# Minibinder mutations against bacterial orotate phosphoribosyltransferase

Target, a bacterial orotate phosphoribosyltransferase: MAKEPELRTDLADLLCERSVKTGDFELASGKTASVYVDVKKTVLTGHGATLVGRGLWQLVQHASAEASGVGGLTLGADPLVTAISMAAWEEGRDLAAVIVRKEAKGHGTQQYLERPDSLSEGDEVVAIDDVITTGGSTLDAIERMRDAGLVVRHAVCVVDREDVGAERLAEAGVEMHRLFTLSELLEFSGQK

Starting binder: QEFDEYDIERFRKDLEWLERKKRKAEEAGDEAGVAKYEDAIAILEQNYKDPGILEAVLAYMAQ

In silico complex, binder last:
Amino acid sequence: MAKEPELRTDLADLLCERSVKTGDFELASGKTASVYVDVKKTVLTGHGATLVGRGLWQLVQHASAEASGVGGLTLGADPLVTAISMAAWEEGRDLAAVIVRKEAKGHGTQQYLERPDSLSEGDEVVAIDDVITTGGSTLDAIERMRDAGLVVRHAVCVVDREDVGAERLAEAGVEMHRLFTLSELLEFSGQK
Amino acid sequence: QEFDEYDIERFRKDLEWLERKKRKAEEAGDEAGVAKYEDAIAILEQNYKDPGILEAVLAYMAQ
Repeated sequence: MAKEPELRTDLADLLCERSVKTGDFELASGKTASVYVDVKKTVLTGHGATLVGRGLWQLVQHASAEASGVGGLTLGADPLVTAISMAAWEEGRDLAAVIVRKEAKGHGTQQYLERPDSLSEGDEVVAIDDVITTGGSTLDAIERMRDAGLVVRHAVCVVDREDVGAERLAEAGVEMHRLFTLSELLEFSGQK
Repeated sequence: QEFDEYDIERFRKDLEWLERKKRKAEEAGDEAGVAKYEDAIAILEQNYKDPGILEAVLAYMAQ
């Protein structure tokens, strides 16, 4: 993963400051610990969107240098796909951004994707999500993009909760990548 | 709070997937796998408890 040390540190700082909240919750194992992550608290600012967009763009390029676009499920991915497309444009790449709807639009014809006309059947799109835990919502978005004829082989997220998401996506033929694991963010912030 | 139908259905599908994986681990005698999926179920339930989705899903499922 191509990560600039300054960019990664600045991203971790913002995410820990704005998006990571800690609390106590009871687990089935009898141990109480929980962390809540809301990436929107970071990415819905110009500073956060710029840093997240650049970081995710580097990761998308690492995962699939030839990808035509990025796409993810509304609402969490909406600012992300735009931020990535803007970062790509800084390098002259006019990357497509796709918004995947939770409900089909319109009557008589069901359409789950909001997308530019530049995407064609067979084009590769990297799936984007803010936080992946179980991978279920990410997979749902992937299936909708695949149903529209797009090739999806990679998923990229801001925070990997280190749960079953990677396993579940792998069963669907999708390799998962992350900017950070939750463990990395907690270690950075000194919270555990 | 008003819950999105998608969120409720997503929780139900995630729980079903995890329960299936747990049962498969149980049948295989994979104790580490059972513990993994039990923890994942607990995390899923807790993440939905704070916004109240868990209670809404349980009420929906009881119909």

All structures and effects here are computed, with a prediction rather than an experiment settling each outcome.

Mutant 1. R10M replaces an arginine in binder helix 1 that rests against target G136 and S137, close to target R168. Compared with the starting binder, the mutation is predicted to be beneficial, and this mutant becomes the reference. M10 lies against target D140, while binder W17 and Y37 gain packing with target E167 and W17 hydrogen-bonds to target E171. Removing a positive charge near R168 probably relieves repulsion.

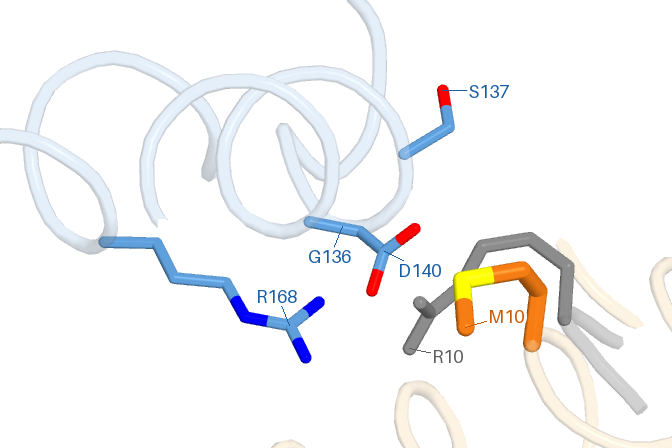
R10M with target G136, S137, D140 and R168, showing the old side chain in gray, the new one in orange and target residues in blue. The close-ups each come from a single predicted structure, whose polar contacts are dashed; the text follows the consensus of the predictions, so the two can differ.

Mutant 2. D14E/Q46A changes a helix 1 aspartate that hydrogen-bonds to target T134 and pairs with target R168, and a helix 2 glutamine that grazes target F25. The calculation disfavors the pair, so the reference stands. E14 keeps both partners and reaches target G136, while A46 has no lasting contact. The binder shifts, and its W17 and L18 lose contacts with target V164, E167 and E171. The longer acid may displace helix 1, though neither mutation is tested alone.

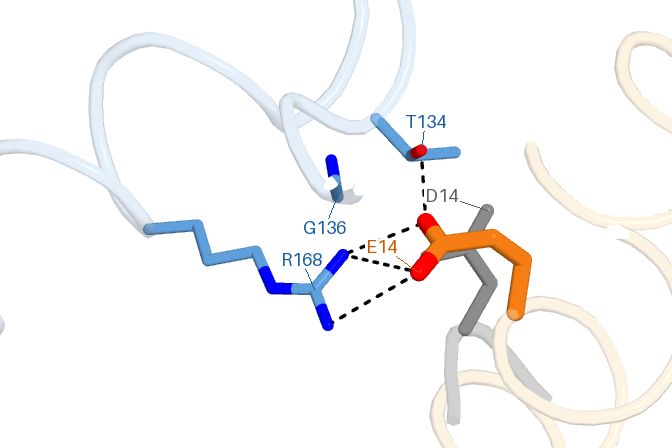
D14E with target T134, G136 and R168.

Mutant 3. Y6D replaces a helix 1 tyrosine that lies against target L73, K102 and D140 and hydrogen-bonds to D140. It is predicted to be strongly deleterious and is dropped. Of those partners, D6 keeps only K102, and it sits near the negative charge of target E103. Lost ring packing, the missing hydrogen bond and repulsion may all contribute.

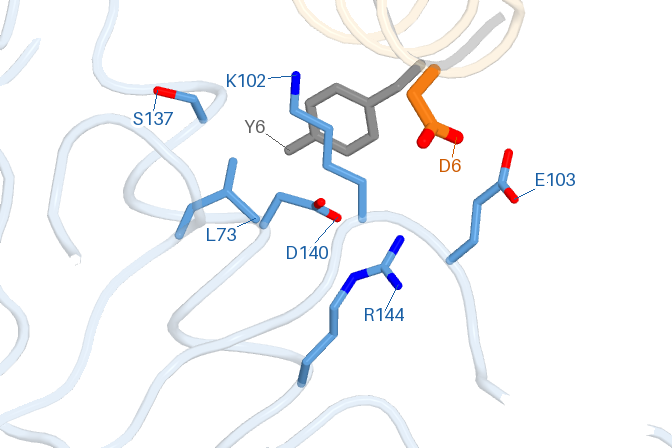
Y6D among target L73, K102, E103, S137, D140 and R144.

Mutant 4. W17Y/A42S alters a helix 1 tryptophan that spans target V164, E167, R168 and E171, and a helix 2 alanine that brushes target L27. The combination is predicted to be neutral and is not kept. In a shifted pose, Y17 retains packing with R168 and the hydrogen bond to E171, while S42 has no stable partner. The smaller aromatic may preserve the most useful parts of the tryptophan's role.

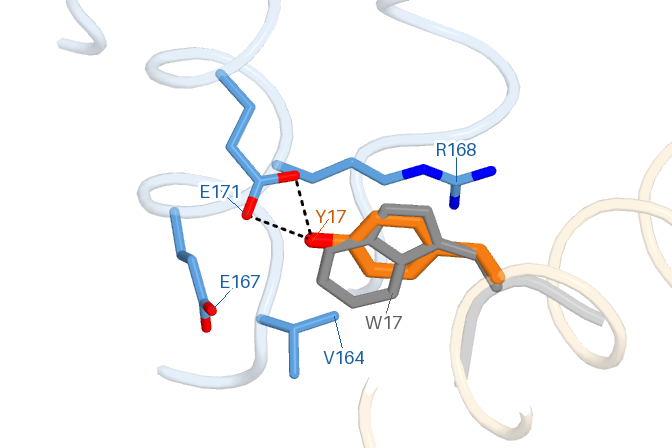
W17Y beside target V164, E167, R168 and E171.

Mutant 5. E45M/N47D changes two helix 2 residues, neither in regular contact with the target. This mutant is expected to be a stronger binder and becomes the reference. M45 stays out of contact, but D47 forms a salt bridge with target R161, and binder D39 now meets target L27. The new charge pair is a plausible explanation, although its effect cannot be separated from that of E45M.

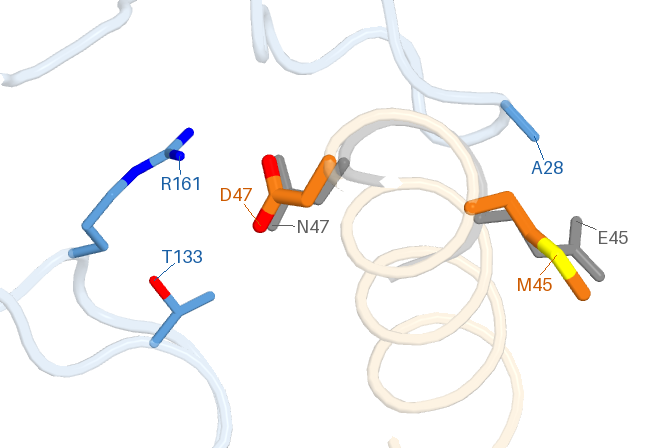
N47D and E45M, with target A28, T133 and R161.

Mutant 6. K13Y replaces a helix 1 lysine that only skims target D140 and R168. The calculation strongly disfavors it, and K13 stays. Y13 presses against target G136 and the binder moves, so that its W17 loses packing with target E167 and its D39 leaves target L27 and S29. The ring seems too bulky to fit here without disturbing both helices' contacts.

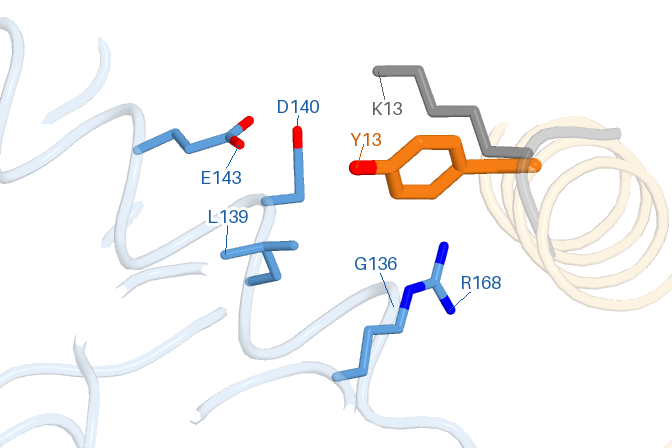
K13Y near target G136, L139, D140, E143 and R168.

Mutant 7. K13E/V57A reverses the charge of that same lysine and trims a helix 3 valine with no consistent target contact. Together they are predicted to be harmless but bring no gain, leaving the reference unchanged. E13 just reaches target R168, A57 makes no contact, and binder D4 and D7 gain salt bridges to target K102. Position 13 appears more sensitive to shape than to charge.

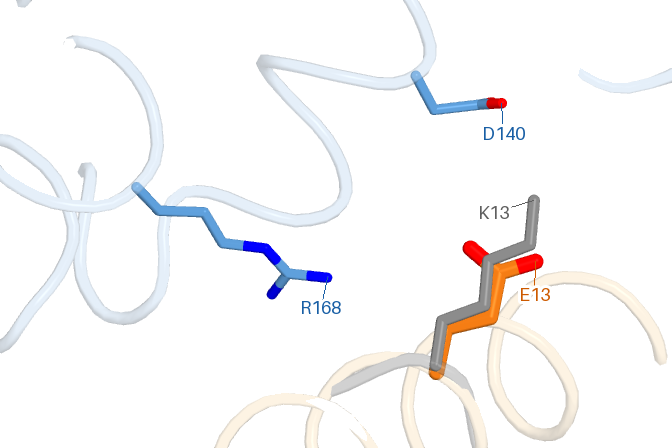
K13E with target D140 and R168.

Mutant 8. Y6M/K36R changes the tyrosine seated on target L73, K102 and D140, and a helix 2 lysine paired with target E167. A much weaker binder is expected, and neither mutation is kept. R36 preserves the salt bridge, whereas M6 touches only K102. Loss of the tyrosine is the likelier cause, suggesting that a flexible hydrophobic chain cannot replace its ring and hydroxyl, though K36R is not tested separately.

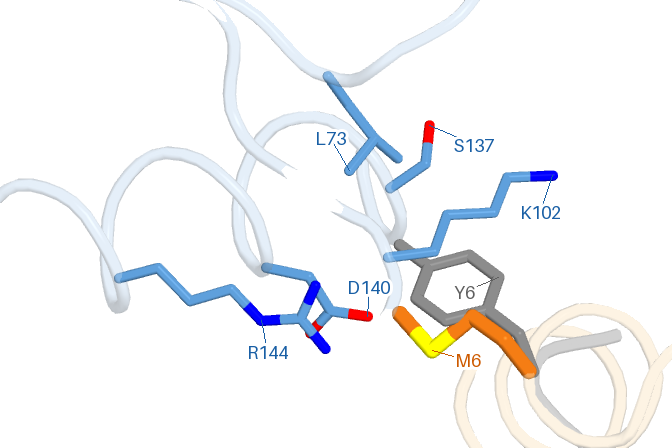
Y6M among target L73, K102, S137, D140 and R144.

Mutant 9. A40L/Q46R alters two helix 2 residues, an alanine just within reach of target D163 and V164 and the glutamine resting on target F25. The pair is predicted to be very harmful and is discarded. L40 meets V164, but R46 leaves F25. Packing is also lost between binder Y37 and target E167, and between binder D39 and target L27. Crowding at position 40, the lost F25 contact or both could be responsible.

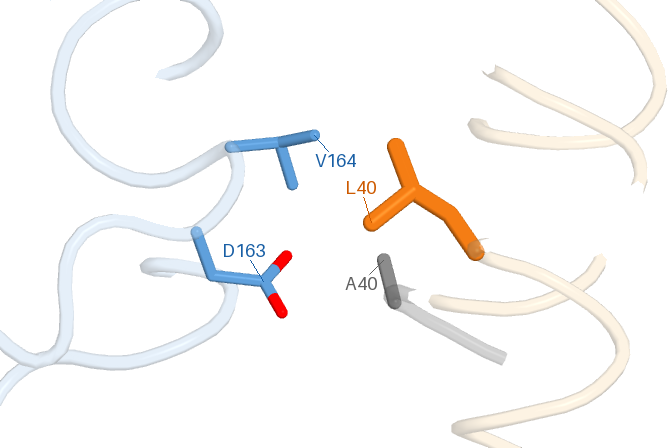
A40L beside target D163 and V164.

Mutant 10. Y6D/W17Y/A42P changes the tyrosine on target L73, K102 and D140, the tryptophan on target V164, E167 and R168, and the alanine bordering target F25 and L27. It is strongly disfavored by the calculation, and the reference holds. D6 again approaches target E103, Y17 keeps target R168 and E171, and P42 meets L27 as the binder shifts. Y6D alone is already very costly, and proline may also strain helix 2.

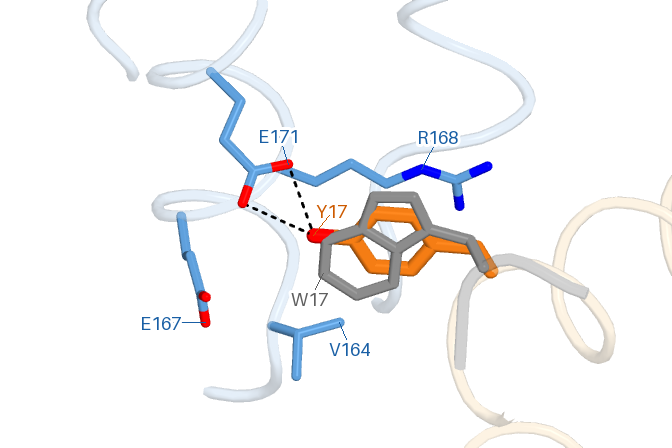
W17Y with target V164, E167, R168 and E171.

Mutant 11. Y6D/M10Q/D47L replaces the same tyrosine, the methionine touching target S137 and D140, and the aspartate paired with target R161. The set is predicted to be highly deleterious and is not carried forward. D6 sits near target E103 with no packing, Q10 keeps only S137, and L47 cannot form the salt bridge. Y6D could account for the result, so the cost of the other two mutations is uncertain.

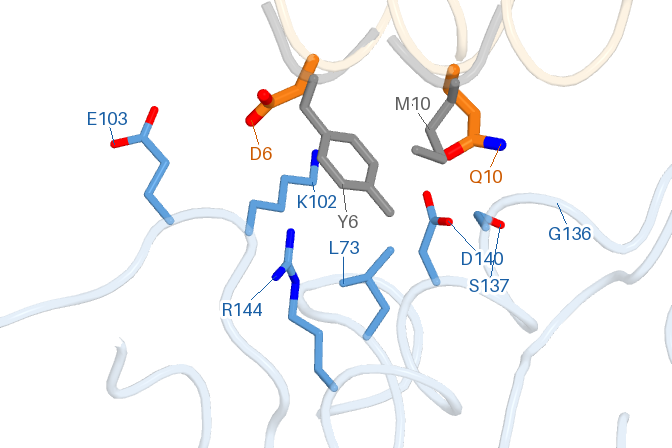
Y6D and M10Q among target L73, K102, E103, G136, S137, D140 and R144.

Mutant 12. Y6K puts a positive charge in place of the ring that contacts target L73, K102 and D140. This mutant is expected to bind much more weakly, so Y6 stays. K6 trades all three partners for target E103, and binder I43 loses target L27. Since acidic, basic and aliphatic replacements all fare poorly, the tyrosine's own fit probably matters more than charge.

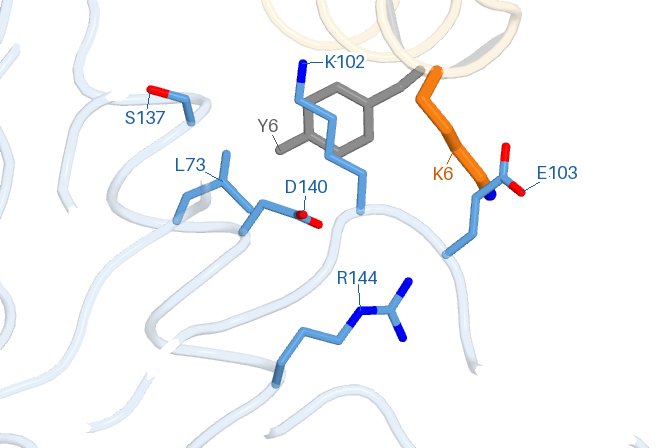
Y6K among target L73, K102, E103, S137, D140 and R144.

Mutant 13. A35Q lengthens a helix 2 alanine that has no settled partner on the target. The mutation is predicted to be neutral, and the reference is unchanged. Q35 makes only glancing contact with target S29, probably too little to matter.

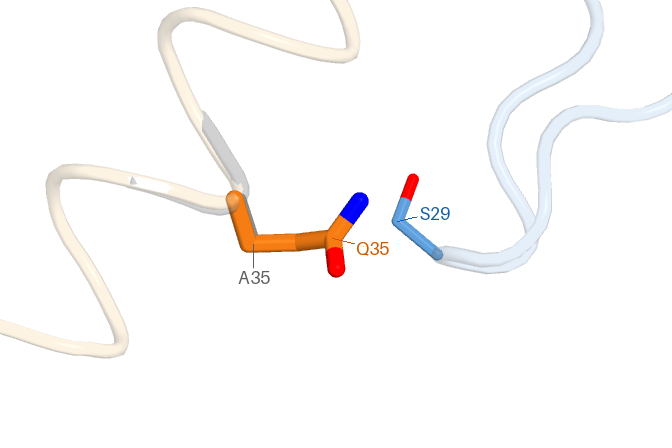
A35Q with target S29.

Mutant 14. R20E/A35Q/P51A changes an arginine in helix 1 and an alanine and a proline in helix 2, none of which regularly touches the target. The calculation favors this mutant, and it becomes the reference. Q35 now rests against target S29, while E20 and A51 remain off the interface. A35Q alone is neutral, so the contacts do not fully explain the gain. Altered surface charge or removal of the proline may help indirectly.

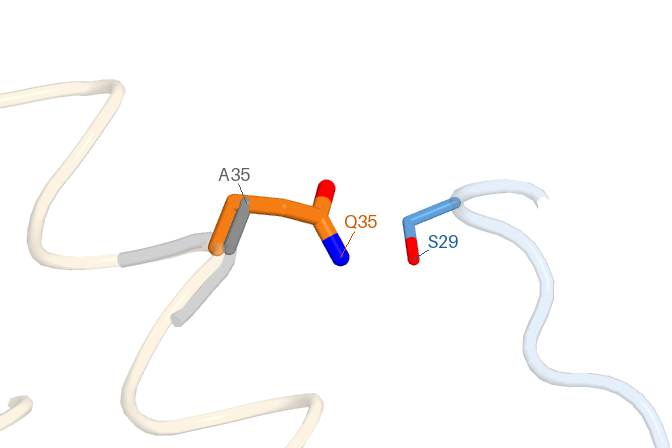
A35Q beside target S29.

Mutant 15. M10E/Q35A/D47N alters the methionine lying on target G136, S137 and D140, the glutamine on target S29 and the aspartate paired with target R161. It is predicted to be harmful and is dropped. E10 hydrogen-bonds to the S137 backbone but brings its charge near D140, A35 loses S29, and N47 forms no salt bridge. Binder Y6 also loses packing with D140. Repulsion and lost contacts may share the blame.

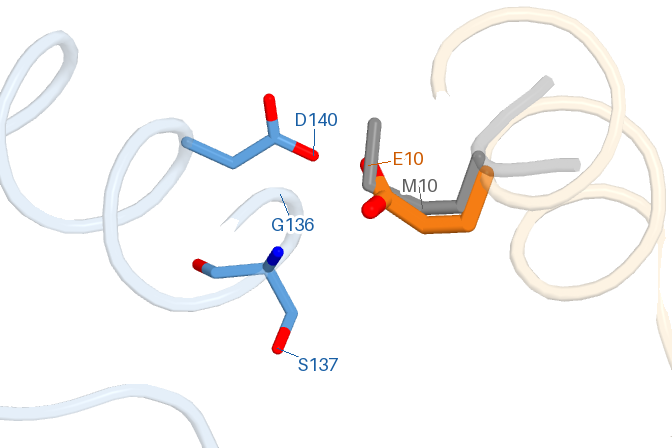
M10E with target G136, S137 and D140.

Mutant 16. L18Y/A40N enlarges a helix 1 leucine that contacts target V164 and the alanine at the edge of target D163 and V164. The pair is predicted to be strongly deleterious, and the reference stands. Both new side chains hydrogen-bond to D163, and Y18 lies against target T134 and V164, but binder Y37 loses its hold on target V164 and E167. The added bulk probably displaces Y37, costing more than the new bonds return.

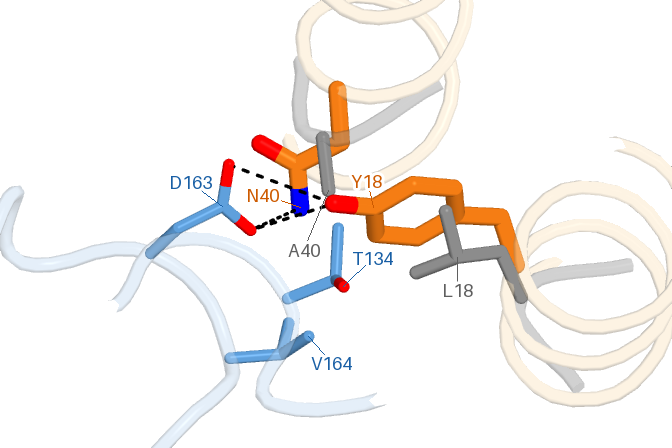
L18Y and A40N with target T134, D163 and V164.

The best design overall is mutant 14, which carries R10M/R20E/A35Q/E45M/N47D/P51A. It is predicted to be a much stronger binder than the starting design, and its interface is modelled with confidence.

Final binder: QEFDEYDIEMFRKDLEWLEEKKRKAEEAGDEAGVQKYEDAIAILMQDYKDAGILEAVLAYMAQ

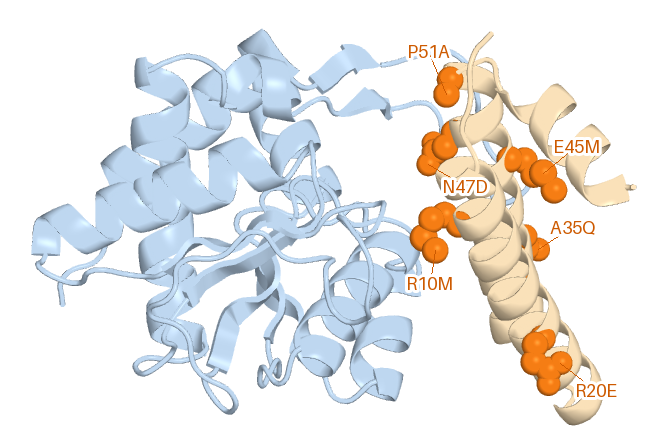
The final complex, with the target in pale blue, the binder in pale orange and side chains that differ from the start as orange spheres.

Against this target, the predictions most clearly favor tyrosine at binder position 6, where it covers target L73 and K102 and hydrogen-bonds to target D140. At position 10, near both target D140 and R168, they favor uncharged methionine over arginine and probably over glutamate. The rest of helix 1 supplies a short acid at 14 for target T134 and R168, a hydrogen-bonding aromatic at 17 for target R168 and E171, and leucine at 18 for target V164. Binder K21, never varied, pairs with target E167 and E171.

On helix 2, the favored design places an acid at 47 opposite target R161, and binder K36 and Y37 against target E167. Binder Q35, D39, I43 and Q46 line the target loop containing F25, L27 and S29, although their individual contributions are not established.

The predictions argue against replacing binder Y6, putting a charge at 10 or placing a ring at 13. On the less direct evidence of combined mutations, they also disfavor lengthening the acid at 14, replacing Q46 and adding bulk at 18 and 40. A new contact appears to be of little use when it displaces those the two helices already make.